The target was the eIF3a PCI domain-containing protein from Mesangiospermae.

Target sequence: MSSFVKPENALKRAEELINVGQKQDALQALHDIITSKRSRAWQKTLERIMFKYIELCVDMRRGRFAKDGLIQYRIVCQQVNVTSLEEVIKHFMHLSTEKAEQARSQAEALEEALDVDDLEADKRPEDLMLSYVSGEKGKDRSDRELVTPWFKFLWETYRTVLEILRNNSKLEALYAVISLLKTYREAFTVK

Starting minibinder sequence: NRERRREFRRALEEAMKDIEELLKEFEESGDGDPEFLEDLREIRDILDEIYKDFERQEERERRRR

The two are predicted to dock like this:
């Protein structure tokens, strides 16, 4: 019975699983390779696995999986190919930022489409029970429900990247993270 | 090289100030999501550690020459 999957085959299988909508199985397959004792040496295929793995983690908002994978990849990359770690981290930051921006854009588009609903508090019929599932007022709650999970994930991403980079990173990588952090602080204003 | 380090210190100090202000706003309002506030506090603590390590490294380099 086969007990070890070669990294190239695991990547191919993960891509097939994603195509049929089985993202959790794909994530687990890649996670098993990344954490395997046989993946202790850096190789190009492992880098490709890390990129796909991070893409899955962001798409599914699995921040703990992303952190665990990056910790293992840092060990693999140290003193061999630190640039590869930094490129994977840049990708993680980019995707997380992109998801948050897409959520903000969708919320803004919805708000513009619902401008005629500025009287929604006065027009809220009993038939809007689906909006009540959110547990708050309709329009403002919808915008927050679209945006908040992705911005919370983005800030979790900042924390994770800072933990990975804090002691041994080039100033440029830390500066990039700190700059993005400042850009997005305004998303959480007090009313 | 020395200019880049100065820019980094300034950016780091500004980010630390921004995080403290954001935390204060949420704590005073009482509206913040507890999990989000915890992430902000951890970011604050990590930035503090980065700053201390950066200052220690800058002091060491001054003493070498």
């Amino acid at each position: 019975m086969s007990s070890f999957v070669k990294p190239e085959n695991a990547l191919k299988r993960a891509e097939e699983l994603i195509n049929v909508g089985q993202k959790q199985d794909a994530l687990q397959a890649l996670h098993d390779i990344i954490t395997s004792k046989r993946s202790r040496a850096w190789q190009k295929t492992l880098e490709r696995i890390m990129f796909k793995y991070i893409e899955l983690c962001v798409d599914m908002r699995r921040g703990r999986f992303a952190k665990d994978g990056l910790i293992q990849y840092r060990i693999v990359c140290q003193q061999v190919n630190v640039t590869s770690l930094e490129e994977v981290i840049k990708h993680f930051m980019h995707l997380s930022t992109e998801k948050a921006e897409q959520a903000r854009s969708q919320a803004e588009a919805l708000e513009e489409a619902l401008d005629v609903d500025d009287l929604e508090a006065d027009k809220r019929p009993e038939d809007l029970m689906l909006s009540y599932v959110s547990g708050e007022k309709g329009k403002d709650r919808s915008d927050r429900e679209l945006v908040t999970p992705w911005f919370k994930f983005l800030w979790e991403t900042y924390r994770t990247v800072l933990e990975i980079l804090r002691n041994n990173s080039k100033l440029e990588a830390l500066y990039a993270v700190i700059s993005l952090l400042k850009t997005y602080r305004e998303a959480f204003t007090v009313k | 090289n020395r200019e880049r380090r100065r820019e980094f210190r300034r950016a780091l100090e500004e980010a630390m100030k921004d995080i403290e202000e954001l935390l204060k706003e949420f704590e005073e309002s009482g509206d913040g999501d507890p999990e989000f506030l915890e992430d902000l506090r951890e970011i604050r603590d990590i930035l503090d550690e980065i700053y201390k390590d950066f200052e220690r490294q800058e002091e060491r380099e001054r003493r070498r020459r």

All structures and binding effects described here were predicted by computation, and none was measured in a laboratory.

## D39→T

The mutation D39→T, in the binder's second helix, made predicted binding far stronger. Aspartate had formed a salt bridge with target R159, whereas threonine lay against W155, E156 and R159, and binder F26 gained contact with target K191. Threonine's methyl group probably suited the tryptophan, and removing a charge near E156 may also have helped. This mutant became the parent sequence, the best design so far and the basis for further mutations.

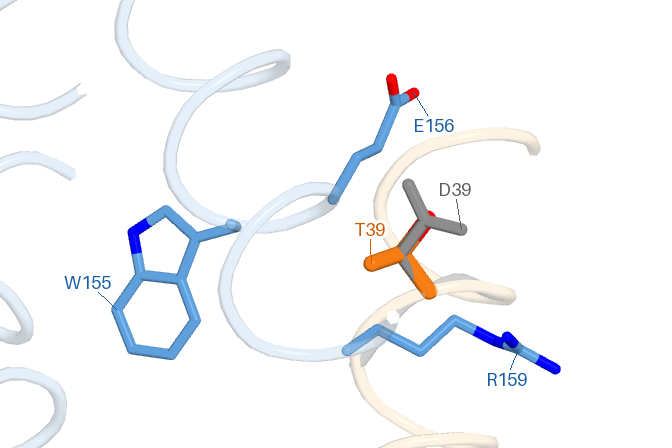
D39→T beside target W155, E156 and R159, with the old side chain in gray, the new one in orange and target residues in blue. The close-ups each come from a single predicted structure, whose polar contacts are dashed; the description keeps to bonds found in a majority of the models.

## T39→P

With T39→P, computed binding fell sharply. Threonine's contacts with target W155, E156 and R159 gave way to a complex that could not be modelled reliably. Proline lacks a backbone amide hydrogen and probably disrupted the helix. Threonine was kept.

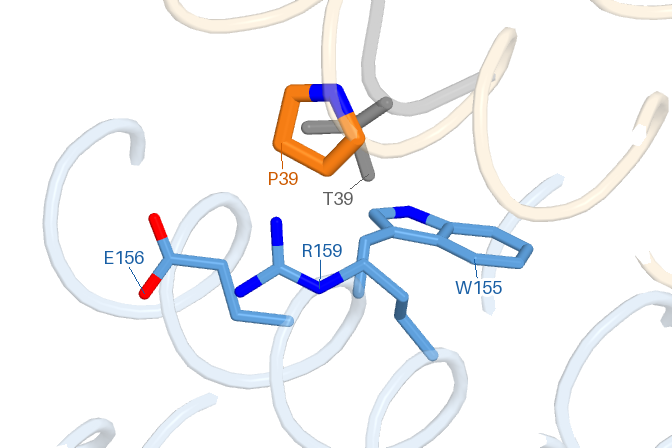
T39→P with target W155, E156 and R159.

## I43→L

The I43→L mutant ranked worse and was discarded. Leucine, in the second helix, touched target W155, R159 and L181 just as isoleucine had. Elsewhere, binder D18 gained a salt bridge to target R185, but binder L12, E25 and F26 lost contacts. The different branching may have shifted how the binder sat.

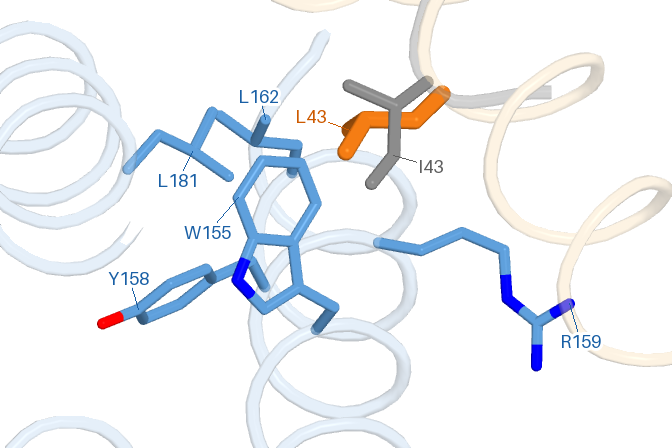
I43→L among target W155, Y158, R159, L162 and L181.

## I43→F

Predicted binding was far weaker for I43→F, which was also rejected. Isoleucine had fitted against target W155, R159 and L181, but the mutant had no dependable placement. Together with the leucine result, this suggested a site that selected for shape as well as hydrophobicity.

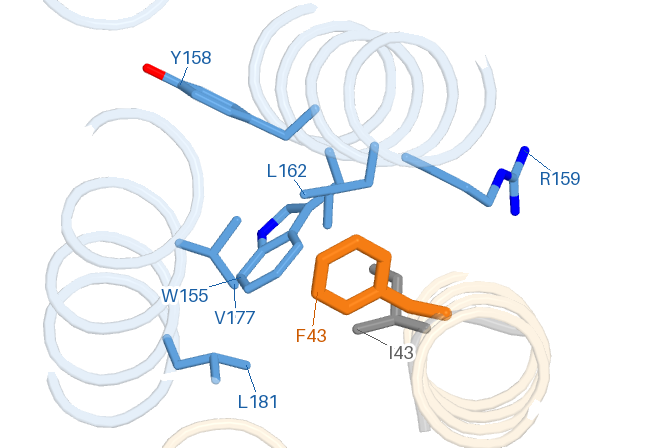
I43→F among target W155, Y158, R159, L162, V177 and L181.

## D31→Q/F36→Y

Combining D31→Q/F36→Y greatly reduced predicted binding, so neither was retained. In the binder's loop, D31 had only grazed target K191, and glutamine found no steady partner. In the second helix, F36 had rested on target K152, W155 and F188, of which tyrosine kept only K152. Its hydroxyl may have been unwelcome among the aromatic rings, although the two mutations were not separated.

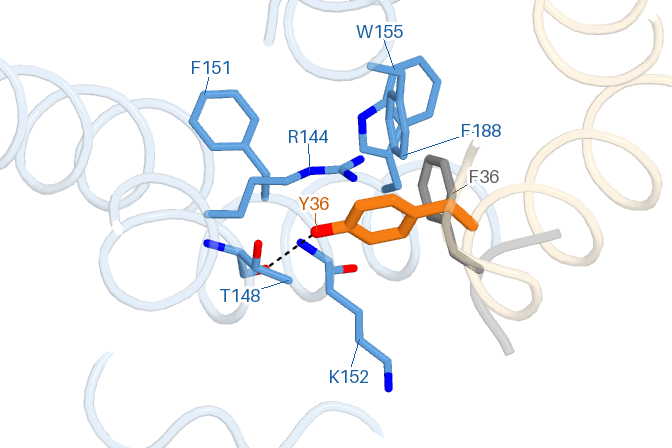
F36→Y near target K152, W155 and F188.

## E49→D

E49→D left predicted binding essentially unchanged. Both acids formed a salt bridge from the second helix to target R166, so the shorter side chain apparently sufficed. The parent sequence kept glutamate.

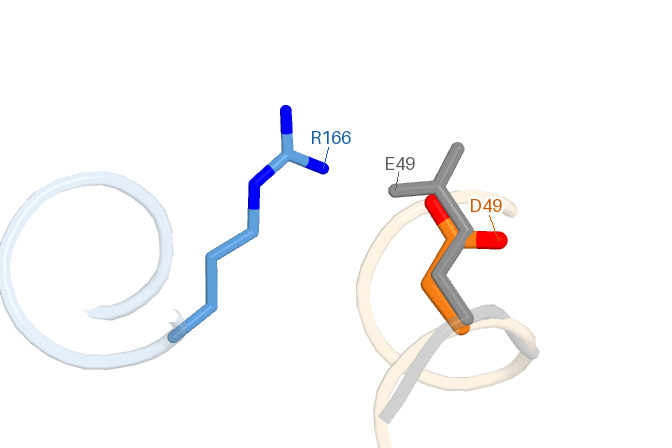
E49→D opposite target R166.

## F8→R

Computed binding went up with F8→R, in the first helix. Phenylalanine had lain against target L171, L174, Y175 and I178. Arginine retained the Y175 contact and formed a salt bridge with E172, while binder I43 reached target L162 and binder A11 and F36 lost some packing. A long, charged side chain may have suited this border between nonpolar and acidic surface. The mutant became the parent sequence.

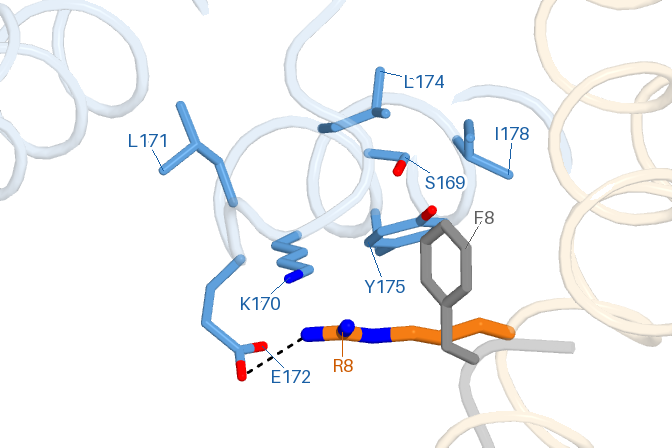
F8→R near target L171, E172, L174, Y175 and I178.

## I50→E

I50→E ranked far worse and was dropped. Glutamate, in the second helix, touched target R166 and L174 as isoleucine had, but formed no salt bridge. The likely cost was an uncompensated charge against nonpolar surface.

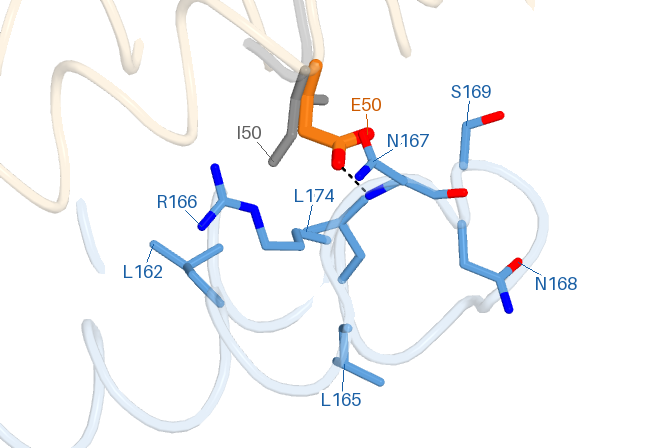
I50→E near target L162, R166 and L174.

## D18→K/L47→R

The double mutant D18→K/L47→R had much weaker predicted binding and was set aside. Binder D18 had lain against target R185, and binder L47 against L162 and I178, but the new complex could not be placed with confidence. Lysine may have been repelled by target K182 and R185, or arginine may have carried charge into a hydrophobic patch; either could have been responsible.

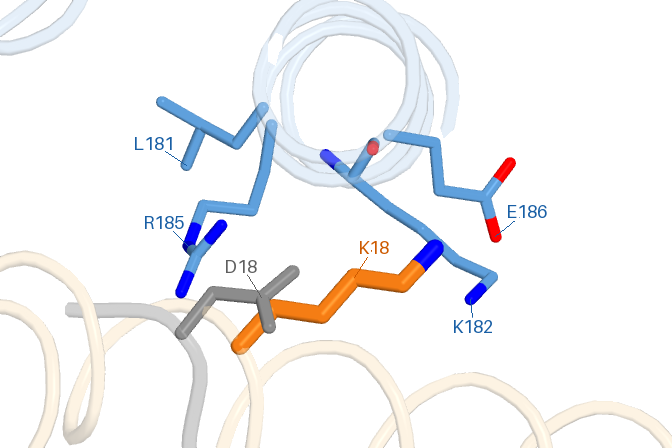
D18→K, overlaid on the parent sequence's pose, near target L181, K182, R185 and E186.

## D31→S

D31→S made no appreciable difference to computed binding and was not adopted. Aspartate had no steady target partner in this parent sequence, and serine only brushed target E136. This loop position appeared peripheral, which hinted that tyrosine had caused the earlier D31→Q/F36→Y loss.

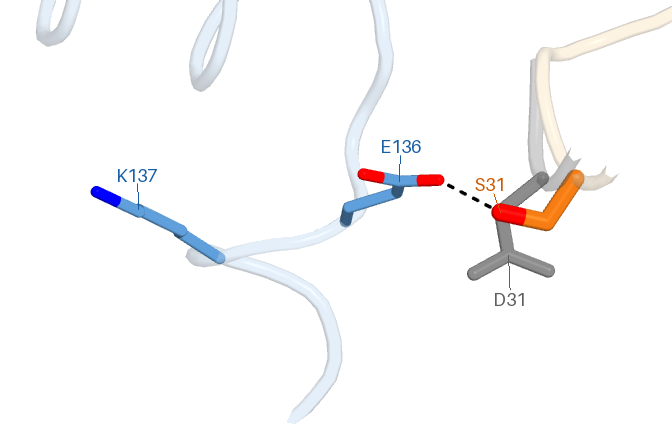
D31→S near target E136 and K137.

## E14→L

The E14→L mutant ranked about level with the parent sequence, which was retained. Leucine gave up the first helix's salt bridge to target K182 and made no lasting contact of its own, suggesting that the ion pair contributed little.

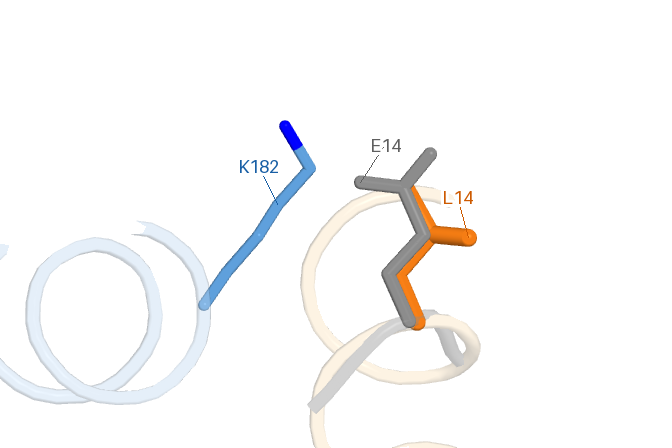
E14→L beside target K182.

## R4→M

Predicted binding was about the same after R4→M. Arginine, near the start of the first helix, had paired with target E172, whereas methionine stayed clear of the target. This salt bridge also seemed dispensable, though arginine remained in the parent sequence.

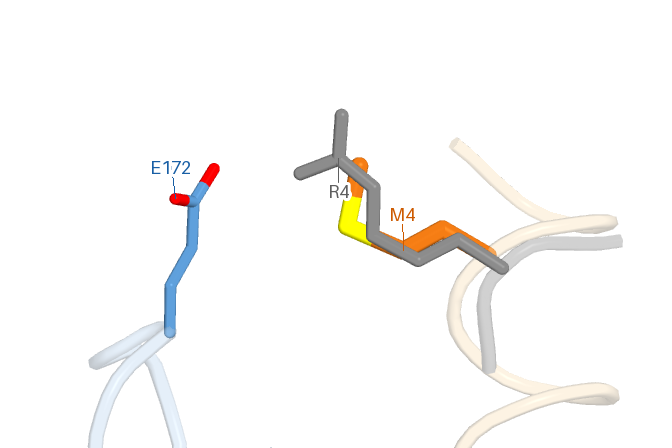
R4→M beside target E172.

## A11→M/E14→A

Together, A11→M/E14→A neither raised nor lowered computed binding noticeably. In the first helix, A11 had scarcely reached target I178, while methionine extended to Y175 and S179. Alanine at position 14 replaced the salt bridge to target K182 with simple packing. The added contacts brought no net benefit, and neither mutation was kept.

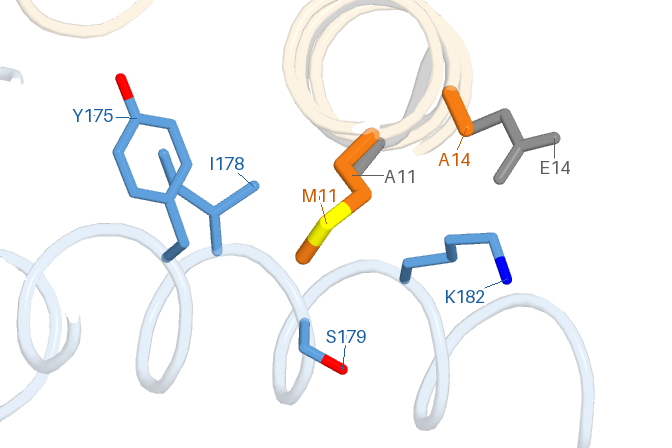
A11→M/E14→A with target Y175, I178, S179 and K182.

## I19→V

I19→V barely altered predicted binding and was not carried forward. The shorter side chain lost the contact that isoleucine had made from the first helix to target W155, perhaps without penalty because other binder residues still covered that ring.

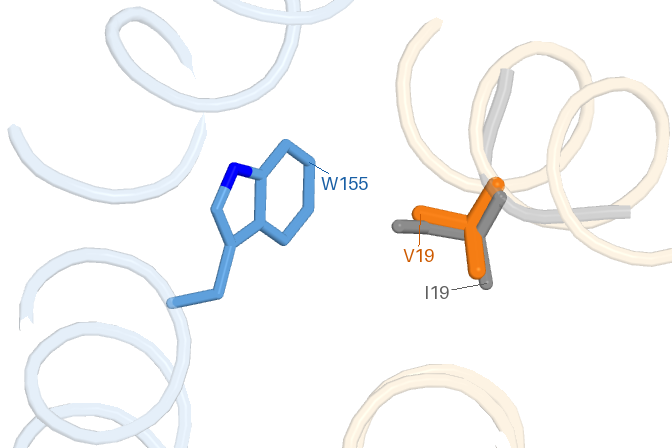
I19→V beside target W155.

## D18→Q/I46→L

Predicted binding improved with D18→Q/I46→L. Where aspartate had rested on target R185, glutamine hydrogen-bonded to it and also lay against K182. Leucine kept isoleucine's contacts with target L162 and E163 but not R166, and neighbouring binder L47 moved from target I178 to L181. The new hydrogen bond could have helped, as could the greater helix propensity of both new residues. Neither mutation was tested alone, and both entered the parent sequence.

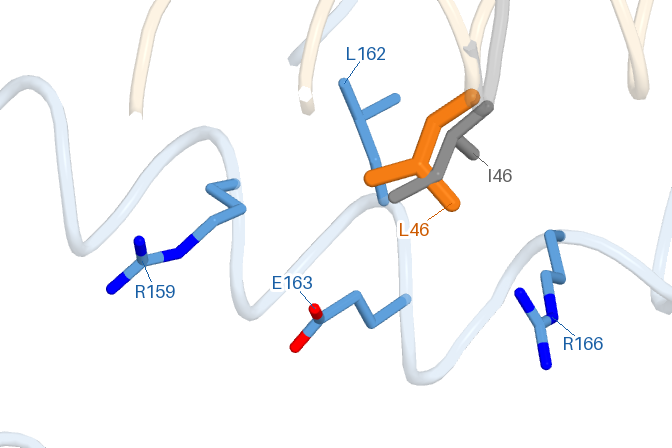
I46→L among target R159, L162, E163 and R166.

## R2→L/L22→Y

The R2→L/L22→Y mutant ranked much like the parent sequence and did not replace it. Position 2 had no steady target contact with either residue. Further along the first helix, L22 had touched target M129, W155 and Y184, whereas tyrosine lay against W155 and R185, apparently an even exchange.

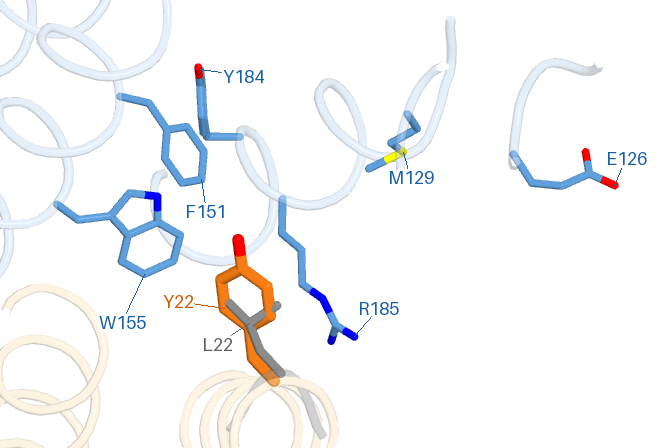
L22→Y near target M129, W155, Y184 and R185.

## R8→F/E35→K

Computed binding went down steeply with R8→F/E35→K, and the mutant was rejected. Arginine had touched only target Y175 in this parent sequence, and phenylalanine regained L171, L174 and I178 as well. Lysine removed the like-charge pairing of binder E35 with target E156 but found no partner. Meanwhile, binder Q18 lost its hydrogen bond, and binder T39 and I43 lost target W155 and L162, respectively. As in the earlier comparison at position 8, phenylalanine may have seated the binder less favorably, but a contribution from lysine could not be excluded.

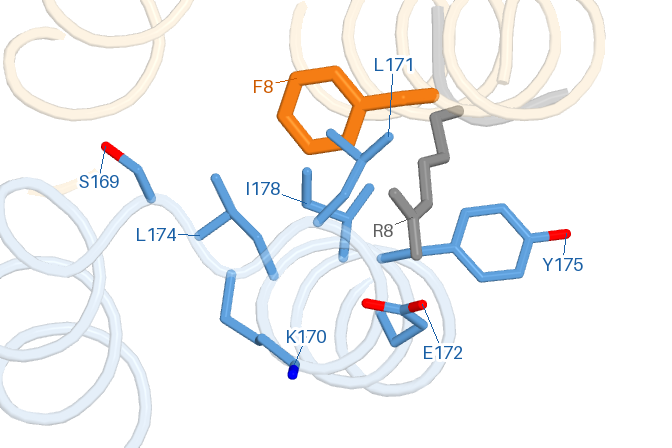
R8→F near target L171, E172, L174, Y175 and I178.

## The resulting design

The best design carried F8→R/D18→Q/D39→T/I46→L. It ranked far better than the starting sequence, and its interface was predicted with confidence.

Final sequence: NRERRRERRRALEEAMKQIEELLKEFEESGDGDPEFLETLREIRDLLDEIYKDFERQEERERRRR

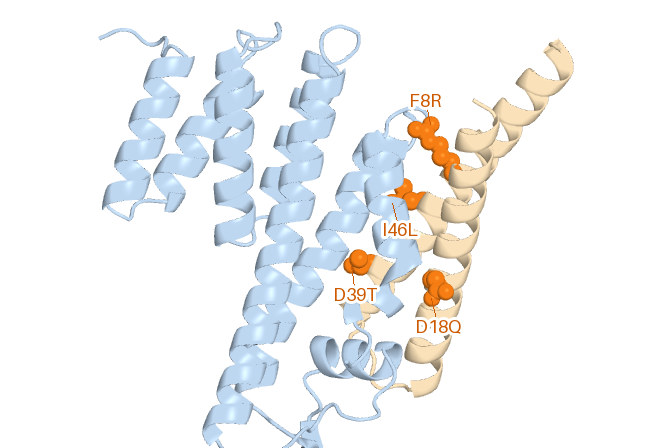
The final complex, with the target in pale blue, the binder in pale orange and side chains that differ from the start as orange spheres.

The predictions favored two helices covering the target's hydrophobic surface around W155, L162, L174 and L181. On the second helix, they preferred threonine at position 39 and specifically isoleucine at 43, with nonpolar support from F36, L46, L47 and I50. On the first, they favored arginine at position 8 against target Y175 and, in combination with L46, glutamine at 18 against target K182 and R185. Binder L22 and F26 extended the packing toward target M129.

Around this core, binder E21, E25, D33, E42 and E49 paired with target R185, R124, K152, R159 and R166, respectively, although the salt bridges from positions 4 and 14 appeared expendable. The predictions argued against proline at 39, leucine or phenylalanine at 43 and glutamate at 50. On the weaker evidence of double mutants, they also disfavored tyrosine at 36 and positive charge introduced at 18 and 47 together.